The flank of a beta-barrel sets a binder a mixed problem. Apolar and aromatic side chains lie open on its strands, but acids and bases crowd in among them, so a binder must cover the first without leaving the second unpaired. The target here is YwiB, a beta-barrel protein from Bacillaceae. The binder is a nanobody, a single antibody domain that reaches its target mainly through three loops, CDR1, CDR2 and CDR3. Every structure and every outcome below is computed by a prediction model, and none has been tested at the bench.

Target sequence: MNETNGIPVRLRQVAVIRDGAHEETIALELDGIYYIKGETMYLRFAEENELGRVNNVVKIAPDEVTVLRSGAVEMRQTFRCQQEMPGHYKTMFGRWSLATKTDVIEFRYDERRKQGQLFLSYELMLEHERSGRRTLTLTFKGV
Starting nanobody sequence: QVQLQESGGGLVQAGGSLRLSCAASGNIFRFSINGWYRQAPGKEREFVAAILPRGRTFYADSVKGRFTISRDNAKNTVYLQMNSLKPEDTAVYYCASIFGRYWGQGTQVTVSS

Predicted complex (target, then binder):
């Protein structure tokens, strides 16, 4: 994998949020770029919302995943298994403390098929309160 | 796709009260930070109030003691009860959910002196 060149991908992000018997699923399909720099794998993609454009970087390192958002939203979420990791969420309207307590991190990439999957299972803390169990599945395929 | 729709705005005299509603098309309010923001003519949109999934609330200093945010998860609706209204509360009020990913179209509140 060339560190300076990214592979265009089509990606699908599926987030499932559960609290007791209540569940919500949010799915997005986006275009992005996958690349490797050193031992870290990166997915970059942009999304639009009413606040403006939000650029996303998903950094996948051997023991840690970081999700960074920038632009109209500034957000950092870090995932390490069996460890509560601090994060934040900021817009022009305010700043909120986040934390993640992660149970599962799974990542696989098939170089021949140019496709991969990241799976995260975690509890999200909002301002130091539990806000429900979350899973995030991010799949991507070279285009 | 989640849609948010505000209602309940209008014209009111200073000292009066209004209750705003924000209805969601999906079952999202129990899982996220939900809030109210406002924008007066010529000004930046500013934070008013927020409610967390477990019911904890936050308010801008300018509205503490006068405004109350609440949520009815069965109706997928977030409310803003506005009491003791002042002319400086005049603004378009917006509902937002899921870290600002979804916004309503806004409802006008006008407080006459």
């Amino acid at each position: 994998m060339n560190e300076t060149n990214g592979i265009p991908v089509r990606l699908r992000q599926v987030a499932v949020i559960r609290d007791g018997a209540h569940e919500e699923t949010i799915a997005l399909e986006l275009d992005g770029i996958y690349y490797i720099k050193g031992e870290t794998m990166y997915l970059r993609f942009a999304e639009e919302n009413e606040l403006g454009r939000v650029n996303n970087v998903v950094k996948i390192a051997p023991d840690e995943v970081t999700v960074l958002r920038s632009g109209a939203v500034e957000m950092r979420q870090t995932f390490r298994c069996q460890q509560e990791m601090p994060g934040h969420y900021k817009t022009m309207f305010g700043r909120w403390s986040l934390a993640t307590k992660t149970d599962v991190i799974e990542f696989r990439y098939d170089e021949r098929r140019k496709q991969g999957q990241l799976f995260l299972s975690y509890e999200l803390m909002l301002e130091h309160e539990r806000s429900g169990r979350r899973t995030l599945t991010l799949t991507f395929k070279g285009v | 796709q989640v849609q948010l729709q505000e209602s309940g705005g209008g014209l009111v005299q200073a000292g009066g009260s209004l209750r705003l509603s924000c209805a969601a098309s999906g079952n999202i309010f129990r899982f996220s930070i939900n809030g109210w923001y406002r924008q007066a003519p010529g000004k930046e949109r500013e934070f008013v109030a927020a409610i967390l999934p477990r019911g904890r609330t936050f308010y801008a200093d300018s509205v503490k003691g006068r405004f109350t945010i609440s949520r009815d998860n069965a109706k997928n609706t977030v409310y803003l009860q506005m009491n003791s209204l002042k002319p400086e509360d005049t603004a378009v009020y917006y509902c937002a959910s899921i870290f600002g990913r979804y916004w309503g179209q806004g409802t006008q509140v006008t407080v006459s002196s």

Numbering runs sequentially along each chain and follows no antibody scheme. The target's site has an apolar core of W96, L98, L124 and L126, with Y89 and F93 nearby. Around it stand the acids D19, E24, E47, E50, E127 and E129 and the bases R18, R69, R130 and R134. In the starting model, the binder's F31 (CDR1) covers target residues from I17 to E24, its R56 (CDR2) pairs with E129, and its F99 (CDR3) packs on Y89, L98 and L126. Each design below mutates the best one so far, the incumbent, and replaces it only if predicted to bind better.

The first design carries N34→A, in CDR1. Introducing N34→A into the binder is predicted to leave its affinity for the target essentially unchanged, so the starting sequence remains the incumbent. N34 makes no steady contact with the target, and neither does the alanine. A side chain that meets nothing across the interface probably has little there to lose. The binder's I98 gains contact with the target's Y89, without visible benefit.

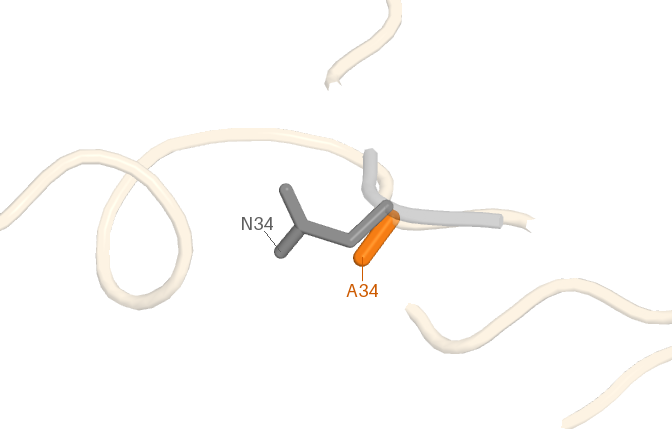
N34→A in the binder, with the old side chain gray and the new one orange; no target residue, which would be blue, is close enough to be drawn. These views use one predicted model apiece and draw its polar contacts as dashes; the discussion ignores those that don't recur across predictions.

The next design carries G100→E, in CDR3. The G100→E variant's engagement with the target likely intensifies, and it becomes the incumbent. G100 offers only its backbone, hydrogen-bonded to the target's Y89. E100 hydrogen-bonds to Y89 through its side chain, while the binder's R45 gains a salt bridge with the target's E50. The gain may come from a polar side chain where glycine has none.

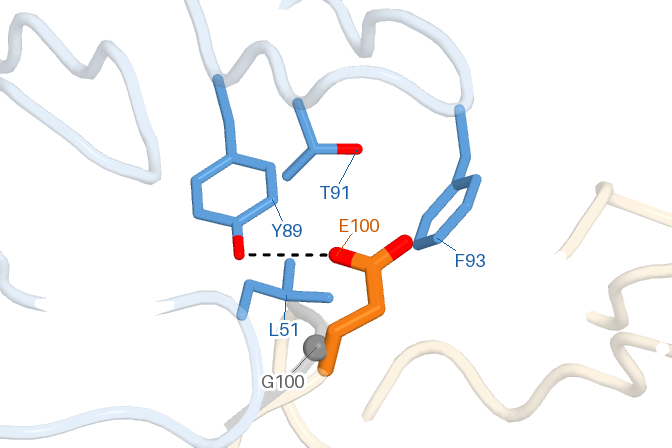
G100→E in the binder, near the target's L51, Y89, T91 and F93.

Now three mutations come together, one in each loop: F31→D + F58→Y + Y102→A. With them, the association of this binder with the target seems to deteriorate sharply, and the incumbent stands. F31 covers the target's I17, R18, D19, H22, E23 and E24; D31 packs only on I17 and D19, and its negative charge lies close to that of D19. Y58 keeps F58's packing on W96 and adds a hydrogen bond to E127. Residue 102 touches the target only lightly before and after. Lost apolar contact and like charges at 31 may contribute, but the three effects cannot be separated.

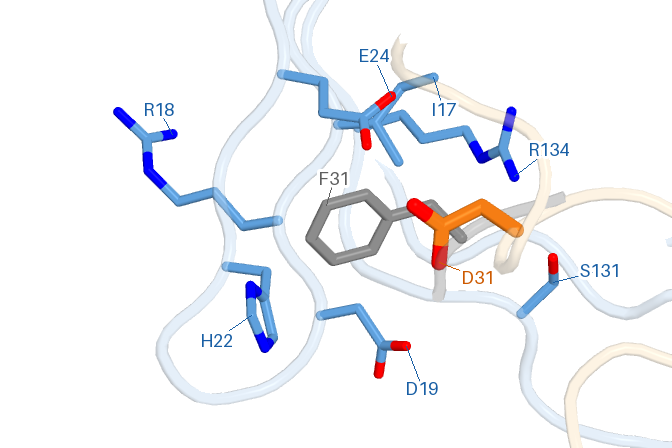
F31→D in the binder, near the target's I17, D19, H22, S131 and R134.

The following design pairs R54→K, in CDR2, with R101→E, in CDR3. With R54→K + R101→E, the predicted affinity of the binder for the target rises, and both mutations are carried forward. R101 forms a salt bridge with the target's E47 but sits close to R69, another positive charge. E101 reverses this: it pairs with R69, lies near the like charge of E47, hydrogen-bonds to N49 and Y89, and packs on Y89. K54 touches E129 and R130 more lightly than R54 does. The wider set of polar partners at 101 may help, though the pair is not tested apart.

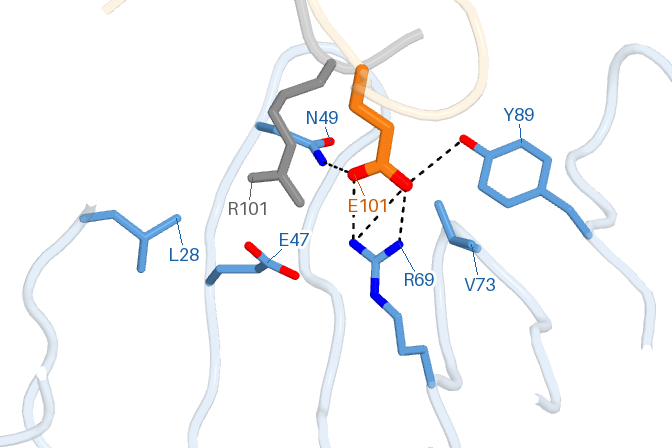
R101→E in the binder, near the target's E47, N49, R69 and Y89.

G26→R, in CDR1, is tried next. As a result of G26→R, affinity toward the target is predicted to be neither gained nor lost, and the incumbent stays. G26 only grazes the target's E24. R26 packs on E24, forms a salt bridge with it, and hydrogen-bonds to the backbone of T25. The opposite charges are well matched, yet no benefit follows, and the contacts do not show why.

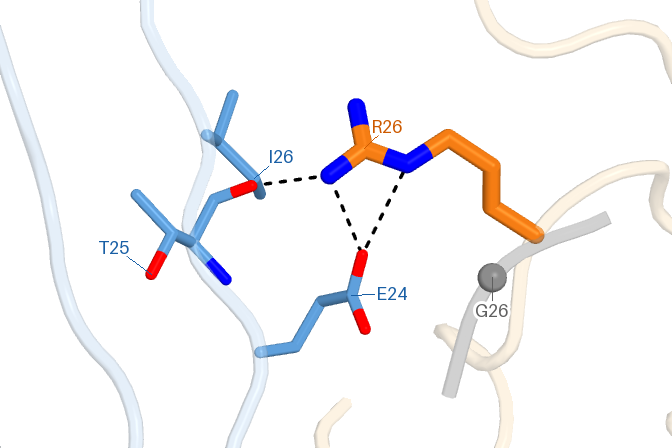
G26→R in the binder, near the target's E24, T25 and I26.

Also in CDR1, the next mutation is R30→Q. With R30→Q installed, the binder will, by prediction, prove an inferior binder, so the incumbent is retained. Arginine and glutamine both pack on the target's H22, and the backbone of the binder's F31 even gains a hydrogen bond to S131. The listed contacts therefore do not explain the loss. One possibility is that the missing positive charge matters in a neighbourhood that includes the acidic D19.

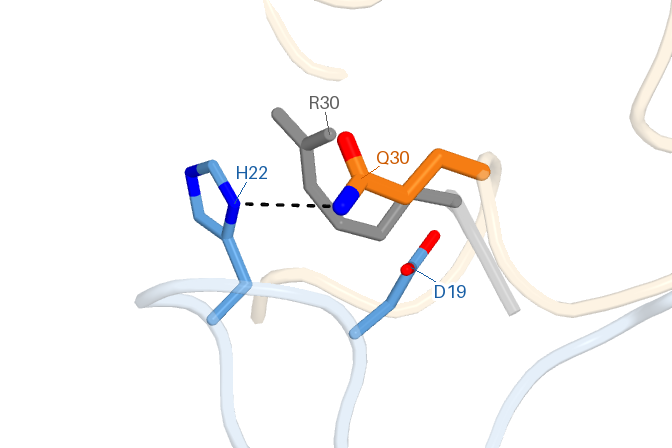
R30→Q in the binder, near the target's D19 and H22.

Attention moves to CDR3 with F99→Y. Introducing F99→Y into the binder is predicted to leave its affinity for the target about the same, and F99 stays. F99 packs on the target's M75, Y89, L98 and L124. Y99 leaves M75 but keeps the other three, adds L126 and R134, and both packs on and hydrogen-bonds to Q77. The aromatic ring is preserved, and the polar partner may offset the cost of bringing a hydroxyl into a largely apolar patch.

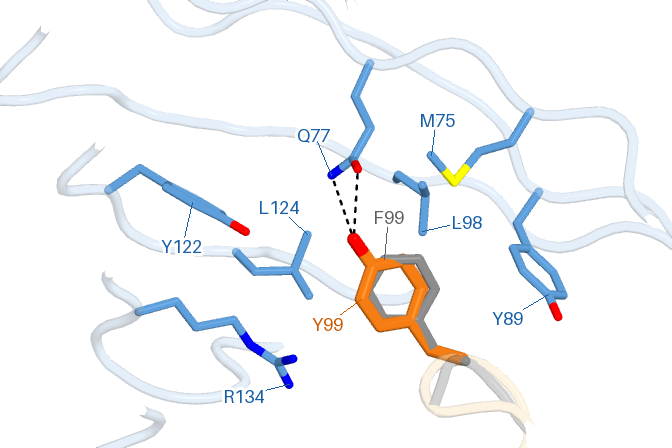
F99→Y in the binder, near the target's M75, Q77, Y89, L98 and L124.

The same mutation returns with two others: R56→Y, in CDR2, + F99→Y + E101→S, both in CDR3. This variant's engagement with the target likely fades badly, and the incumbent is unchanged. The side chain of R56 hydrogen-bonds to the backbone of the target's E127 and forms a salt bridge with E129; Y56 only brushes E129. S101 keeps a hydrogen bond to Y89 but gives up N49 and the salt bridge with R69. Since F99→Y alone is neutral, the lost charge pairs at 56 and 101 are the likelier cause, in unknown shares.

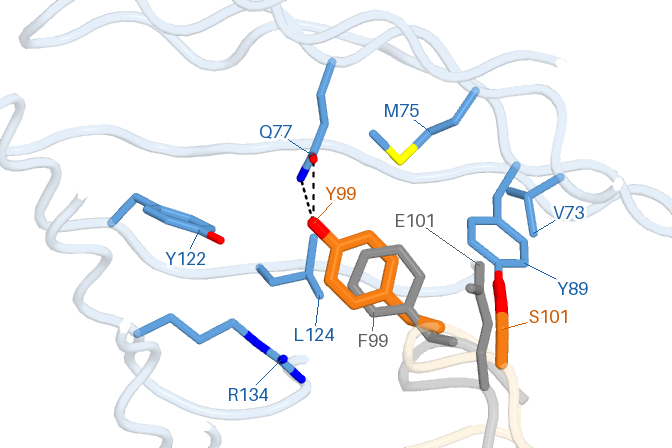
F99→Y and E101→S in the binder, near the target's V73, Q77, Y89, L124 and R134.

Another set spans all three loops: F31→I + L52→Q + F99→G. With it, the association of this binder with the target seems to deteriorate severely, and nothing is carried forward. In the incumbent, F31 covers the stretch from I17 to E24, L52 packs on E127, and F99 fills its place among M75, Y89, L98 and L124. The variant's interface is too uncertain for its new contacts to be described. Each mutation removes apolar surface, which may be the common cause, but no single one can be blamed.

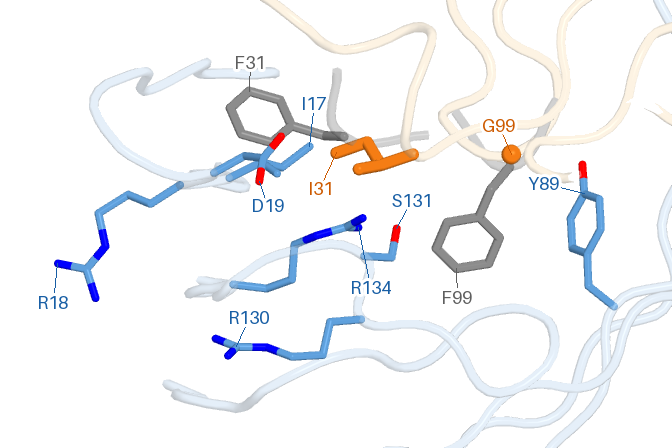
F31→I and F99→G in the binder, near the target's I17, D19, Y89, S131 and R134.

The next trio is F31→V + I33→L, in CDR1, + F99→L, in CDR3. With these mutations, the predicted affinity of the binder for the target rises, and all three join the incumbent. V31 covers less than F31, keeping I17 and D19, while its backbone hydrogen-bonds to the target's S131 and R134. L33 stays on W96 but leaves L126. L99 keeps Y89 and L98 and takes up L126, giving up M75 and L124. Elsewhere, the binder's R30 gains a salt bridge with D19, L52 reaches L126, and E100 packs on I26. Smaller side chains at 31 and 99 may let their neighbours fit better, but the trio is not dissected.

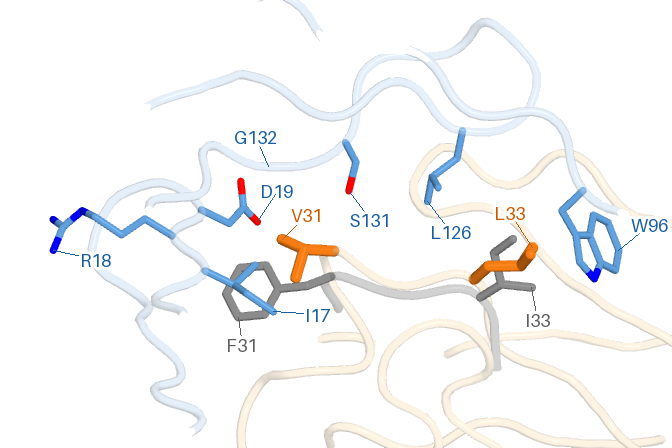
F31→V and I33→L in the binder, near the target's I17, D19, W96, L126 and S131.

L33→M, in CDR1, is then combined with L52→D, in CDR2. As a result of L33→M + L52→D, affinity toward the target is predicted to be lost by a wide margin, and the incumbent stands. M33 still packs on the target's W96. L52 packs on L126 and E127, whereas D52 has no steady contact. The binder's R45 also loses its packing on F93. An acid suits neither apolar L126 nor acidic E127, a plausible reason, although the two mutations are not separated.

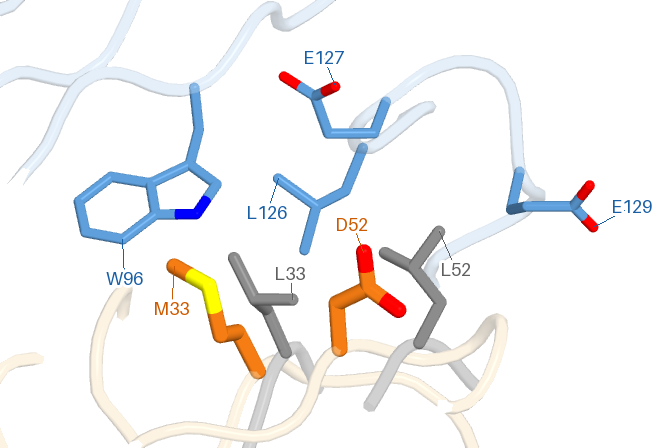
L33→M and L52→D in the binder, near the target's W96, L126, E127 and E129.

A single CDR1 mutation follows, S32→T. With S32→T installed, the binder will, by prediction, prove a superior binder, and it becomes the incumbent. S32 has no steady contact; T32 lightly touches the target's I17, S131 and R134. The binder's R30 now packs on D19 instead of H22, and V31 loses its backbone hydrogen bond to R134. Threonine's extra methyl group may add a little useful contact, but changes this small do not fully account for the gain.

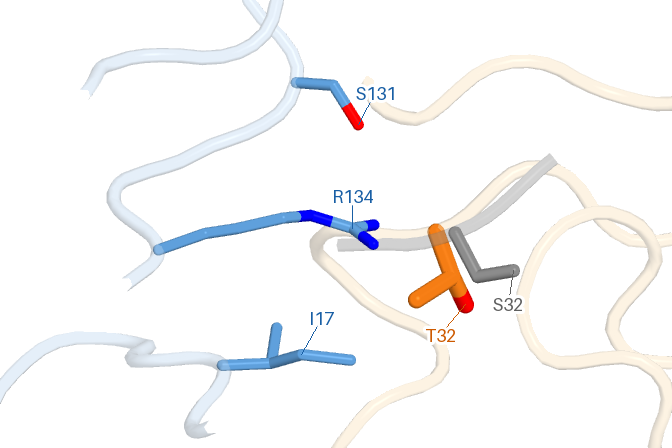
S32→T in the binder, near the target's I17, S131 and R134.

In CDR2, K54→A is tried. Introducing K54→A into the binder is predicted to leave its affinity for the target about where it was, so K54 remains. The lysine only skims the target's E129 and R130, and the alanine skims E129 alone. The binder's R56 loses a salt bridge with E127, with no visible penalty. A side chain so lightly engaged probably contributes little.

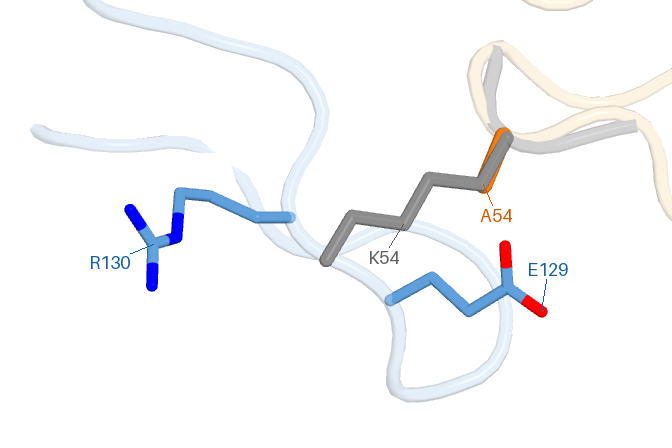
K54→A in the binder, near the target's E129 and R130.

Position 52, also in CDR2, is now changed by itself, with L52→E. The L52→E variant's engagement with the target likely fades, and the incumbent is kept. L52 packs on the target's L126; E52 gives that up for a hydrogen bond to W96. The binder's V2 and S25 gain contacts, but R30, E44 and R45 lose their packing on D19, M92 and F93. Replacing an apolar side chain with a charged one beside L126 is a likely cause.

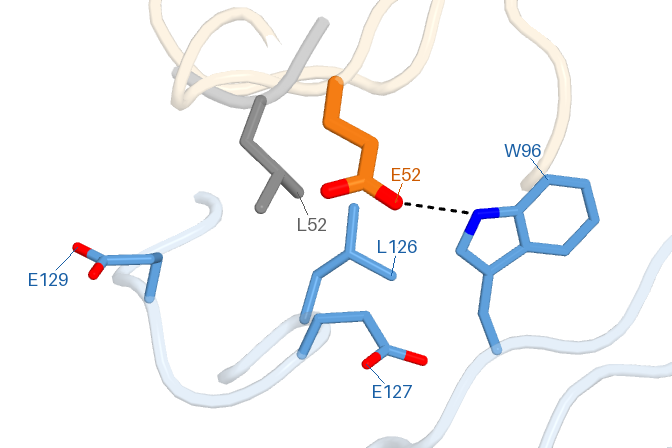
L52→E in the binder, near the target's W96, L126, E127 and E129.

I28→F + R30→K, in CDR1, are joined by P53→L, in CDR2. With I28→F + R30→K + P53→L, the association of this binder with the target seems to deteriorate sharply, and none is adopted. F28 packs on the target's E24, as I28 does. R30 packs on D19 and forms a salt bridge with it, but K30 only grazes it. L53 leaves S131 for a faint touch on E129, and V31 loses its backbone hydrogen bond to S131. The weakened pairing with D19 may contribute, though the trio hides each share.

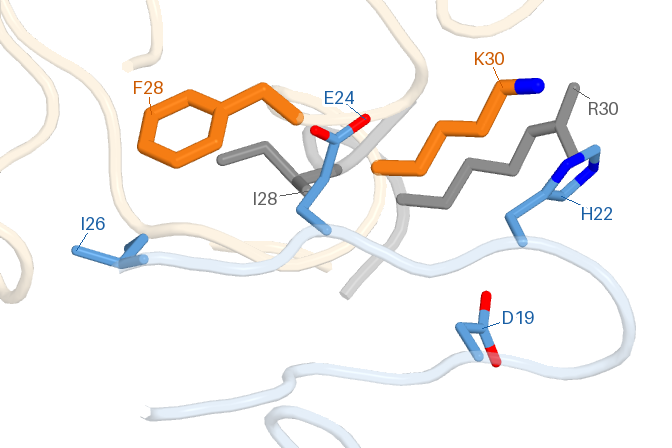
R30→K and I28→F in the binder, near the target's D19, H22, E24 and I26.

E101→L, in CDR3, tests that position alone. With E101→L, the predicted affinity of the binder for the target falls steeply, and E101 stays. The glutamate forms a salt bridge with the target's R69, hydrogen-bonds to N49 and Y89, and packs on Y89. L101 packs only on N49 and V73. An apolar side chain cannot replace those polar and charged interactions, which probably explains much of the loss.

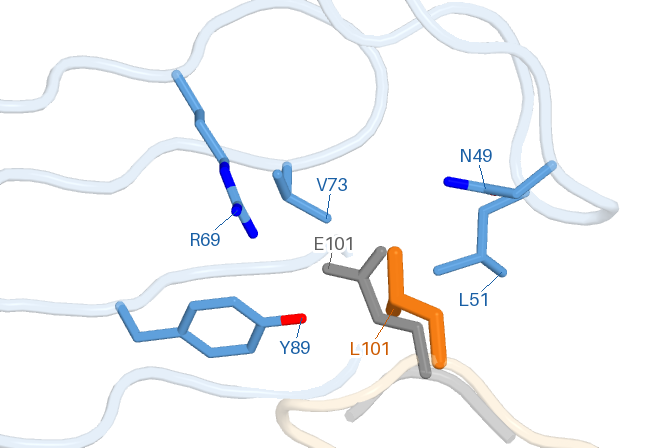
E101→L in the binder, near the target's N49, R69, V73 and Y89.

Two residues earlier in the same loop comes L99→I. As a result of L99→I, affinity toward the target is predicted to be neither gained nor lost, and L99 is retained. I99 keeps the target's Y89 and L126 but leaves L98. The binder's V31 and L52 pick up packing on S131 and E127. Leucine and isoleucine are alike in size and polarity, which fits the result.

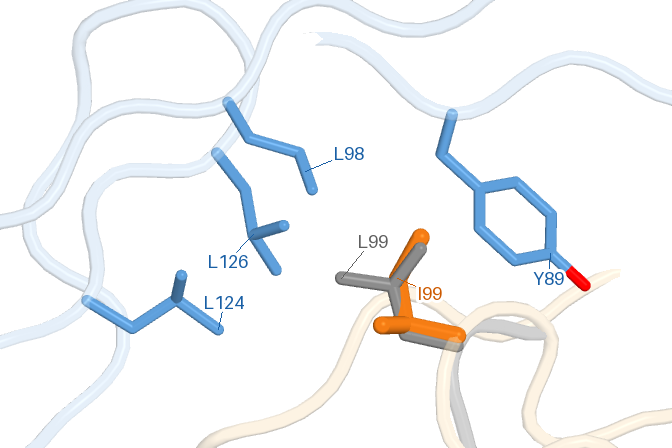
L99→I in the binder, near the target's Y89, L98, L124 and L126.

P53→Q returns to CDR2. With P53→Q installed, the binder will, by prediction, prove an inferior binder, and the incumbent holds. P53 packs on the target's S131; Q53 hydrogen-bonds to D19 instead. The binder's R30 shifts its packing from D19 to H22, while L52 and E101 gain contacts with E129 and L51. The new hydrogen bond does not pay for the change, perhaps because it disturbs R30 beside D19.

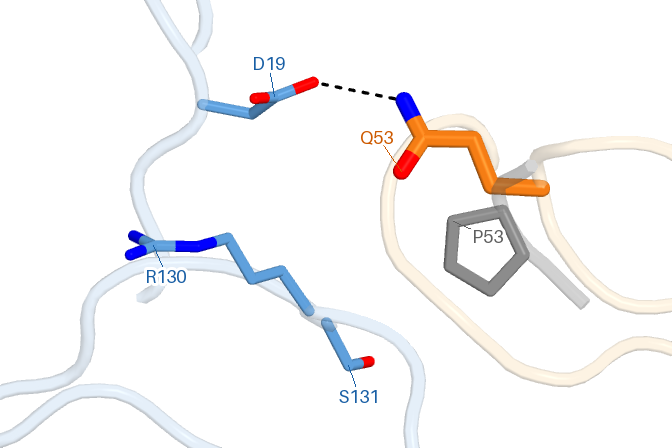
P53→Q in the binder, near the target's D19, R130 and S131.

The best design is therefore the S32→T incumbent. It differs from the start by F31→V + S32→T + I33→L + R54→K + F99→L + G100→E + R101→E, and it is predicted to bind far better, through a confidently modelled interface.

Best nanobody sequence: QVQLQESGGGLVQAGGSLRLSCAASGNIFRVTLNGWYRQAPGKEREFVAAILPKGRTFYADSVKGRFTISRDNAKNTVYLQMNSLKPEDTAVYYCASILEEYWGQGTQVTVSS

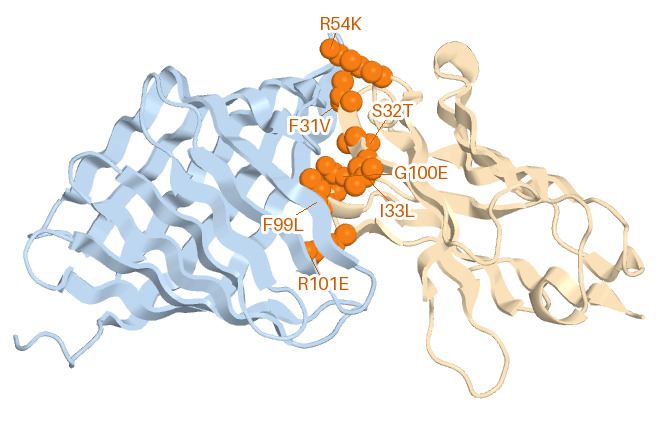
The whole complex, with the target pale blue, the binder pale orange, and the side chains that differ from the start shown as orange spheres.

For this target, the predictions favor a binder that matches each patch in kind. In CDR3, position 101 wants an acid facing R69, N49 and Y89; leucine there is costly by itself. Position 99 wants a sizeable apolar or aromatic side chain against Y89 and its apolar neighbours, with some freedom of shape. Glutamate suits position 100 better than glycine, and in the best model it also pairs with R134.

In CDR2, position 52 should stay apolar over L126, since glutamate alone weakens the predicted binding. Proline is preferred to glutamine at 53. R56 faces E127 and E129 and looks worth keeping, though its replacement was tried only in company. Position 54 tolerates alanine.

In CDR1, arginine at 30 is favored near D19, and threonine at 32 improves on serine. Valine at 31 and leucine at 33, which rests on W96, belong to a successful trio, so their separate worth is unproven. Positions 26 and 34 appear indifferent to the changes tried. Above all, the predictions advise against putting acids at position 52 or apolar side chains where the target's charges need partners, and against counting a new polar contact as a gain in itself.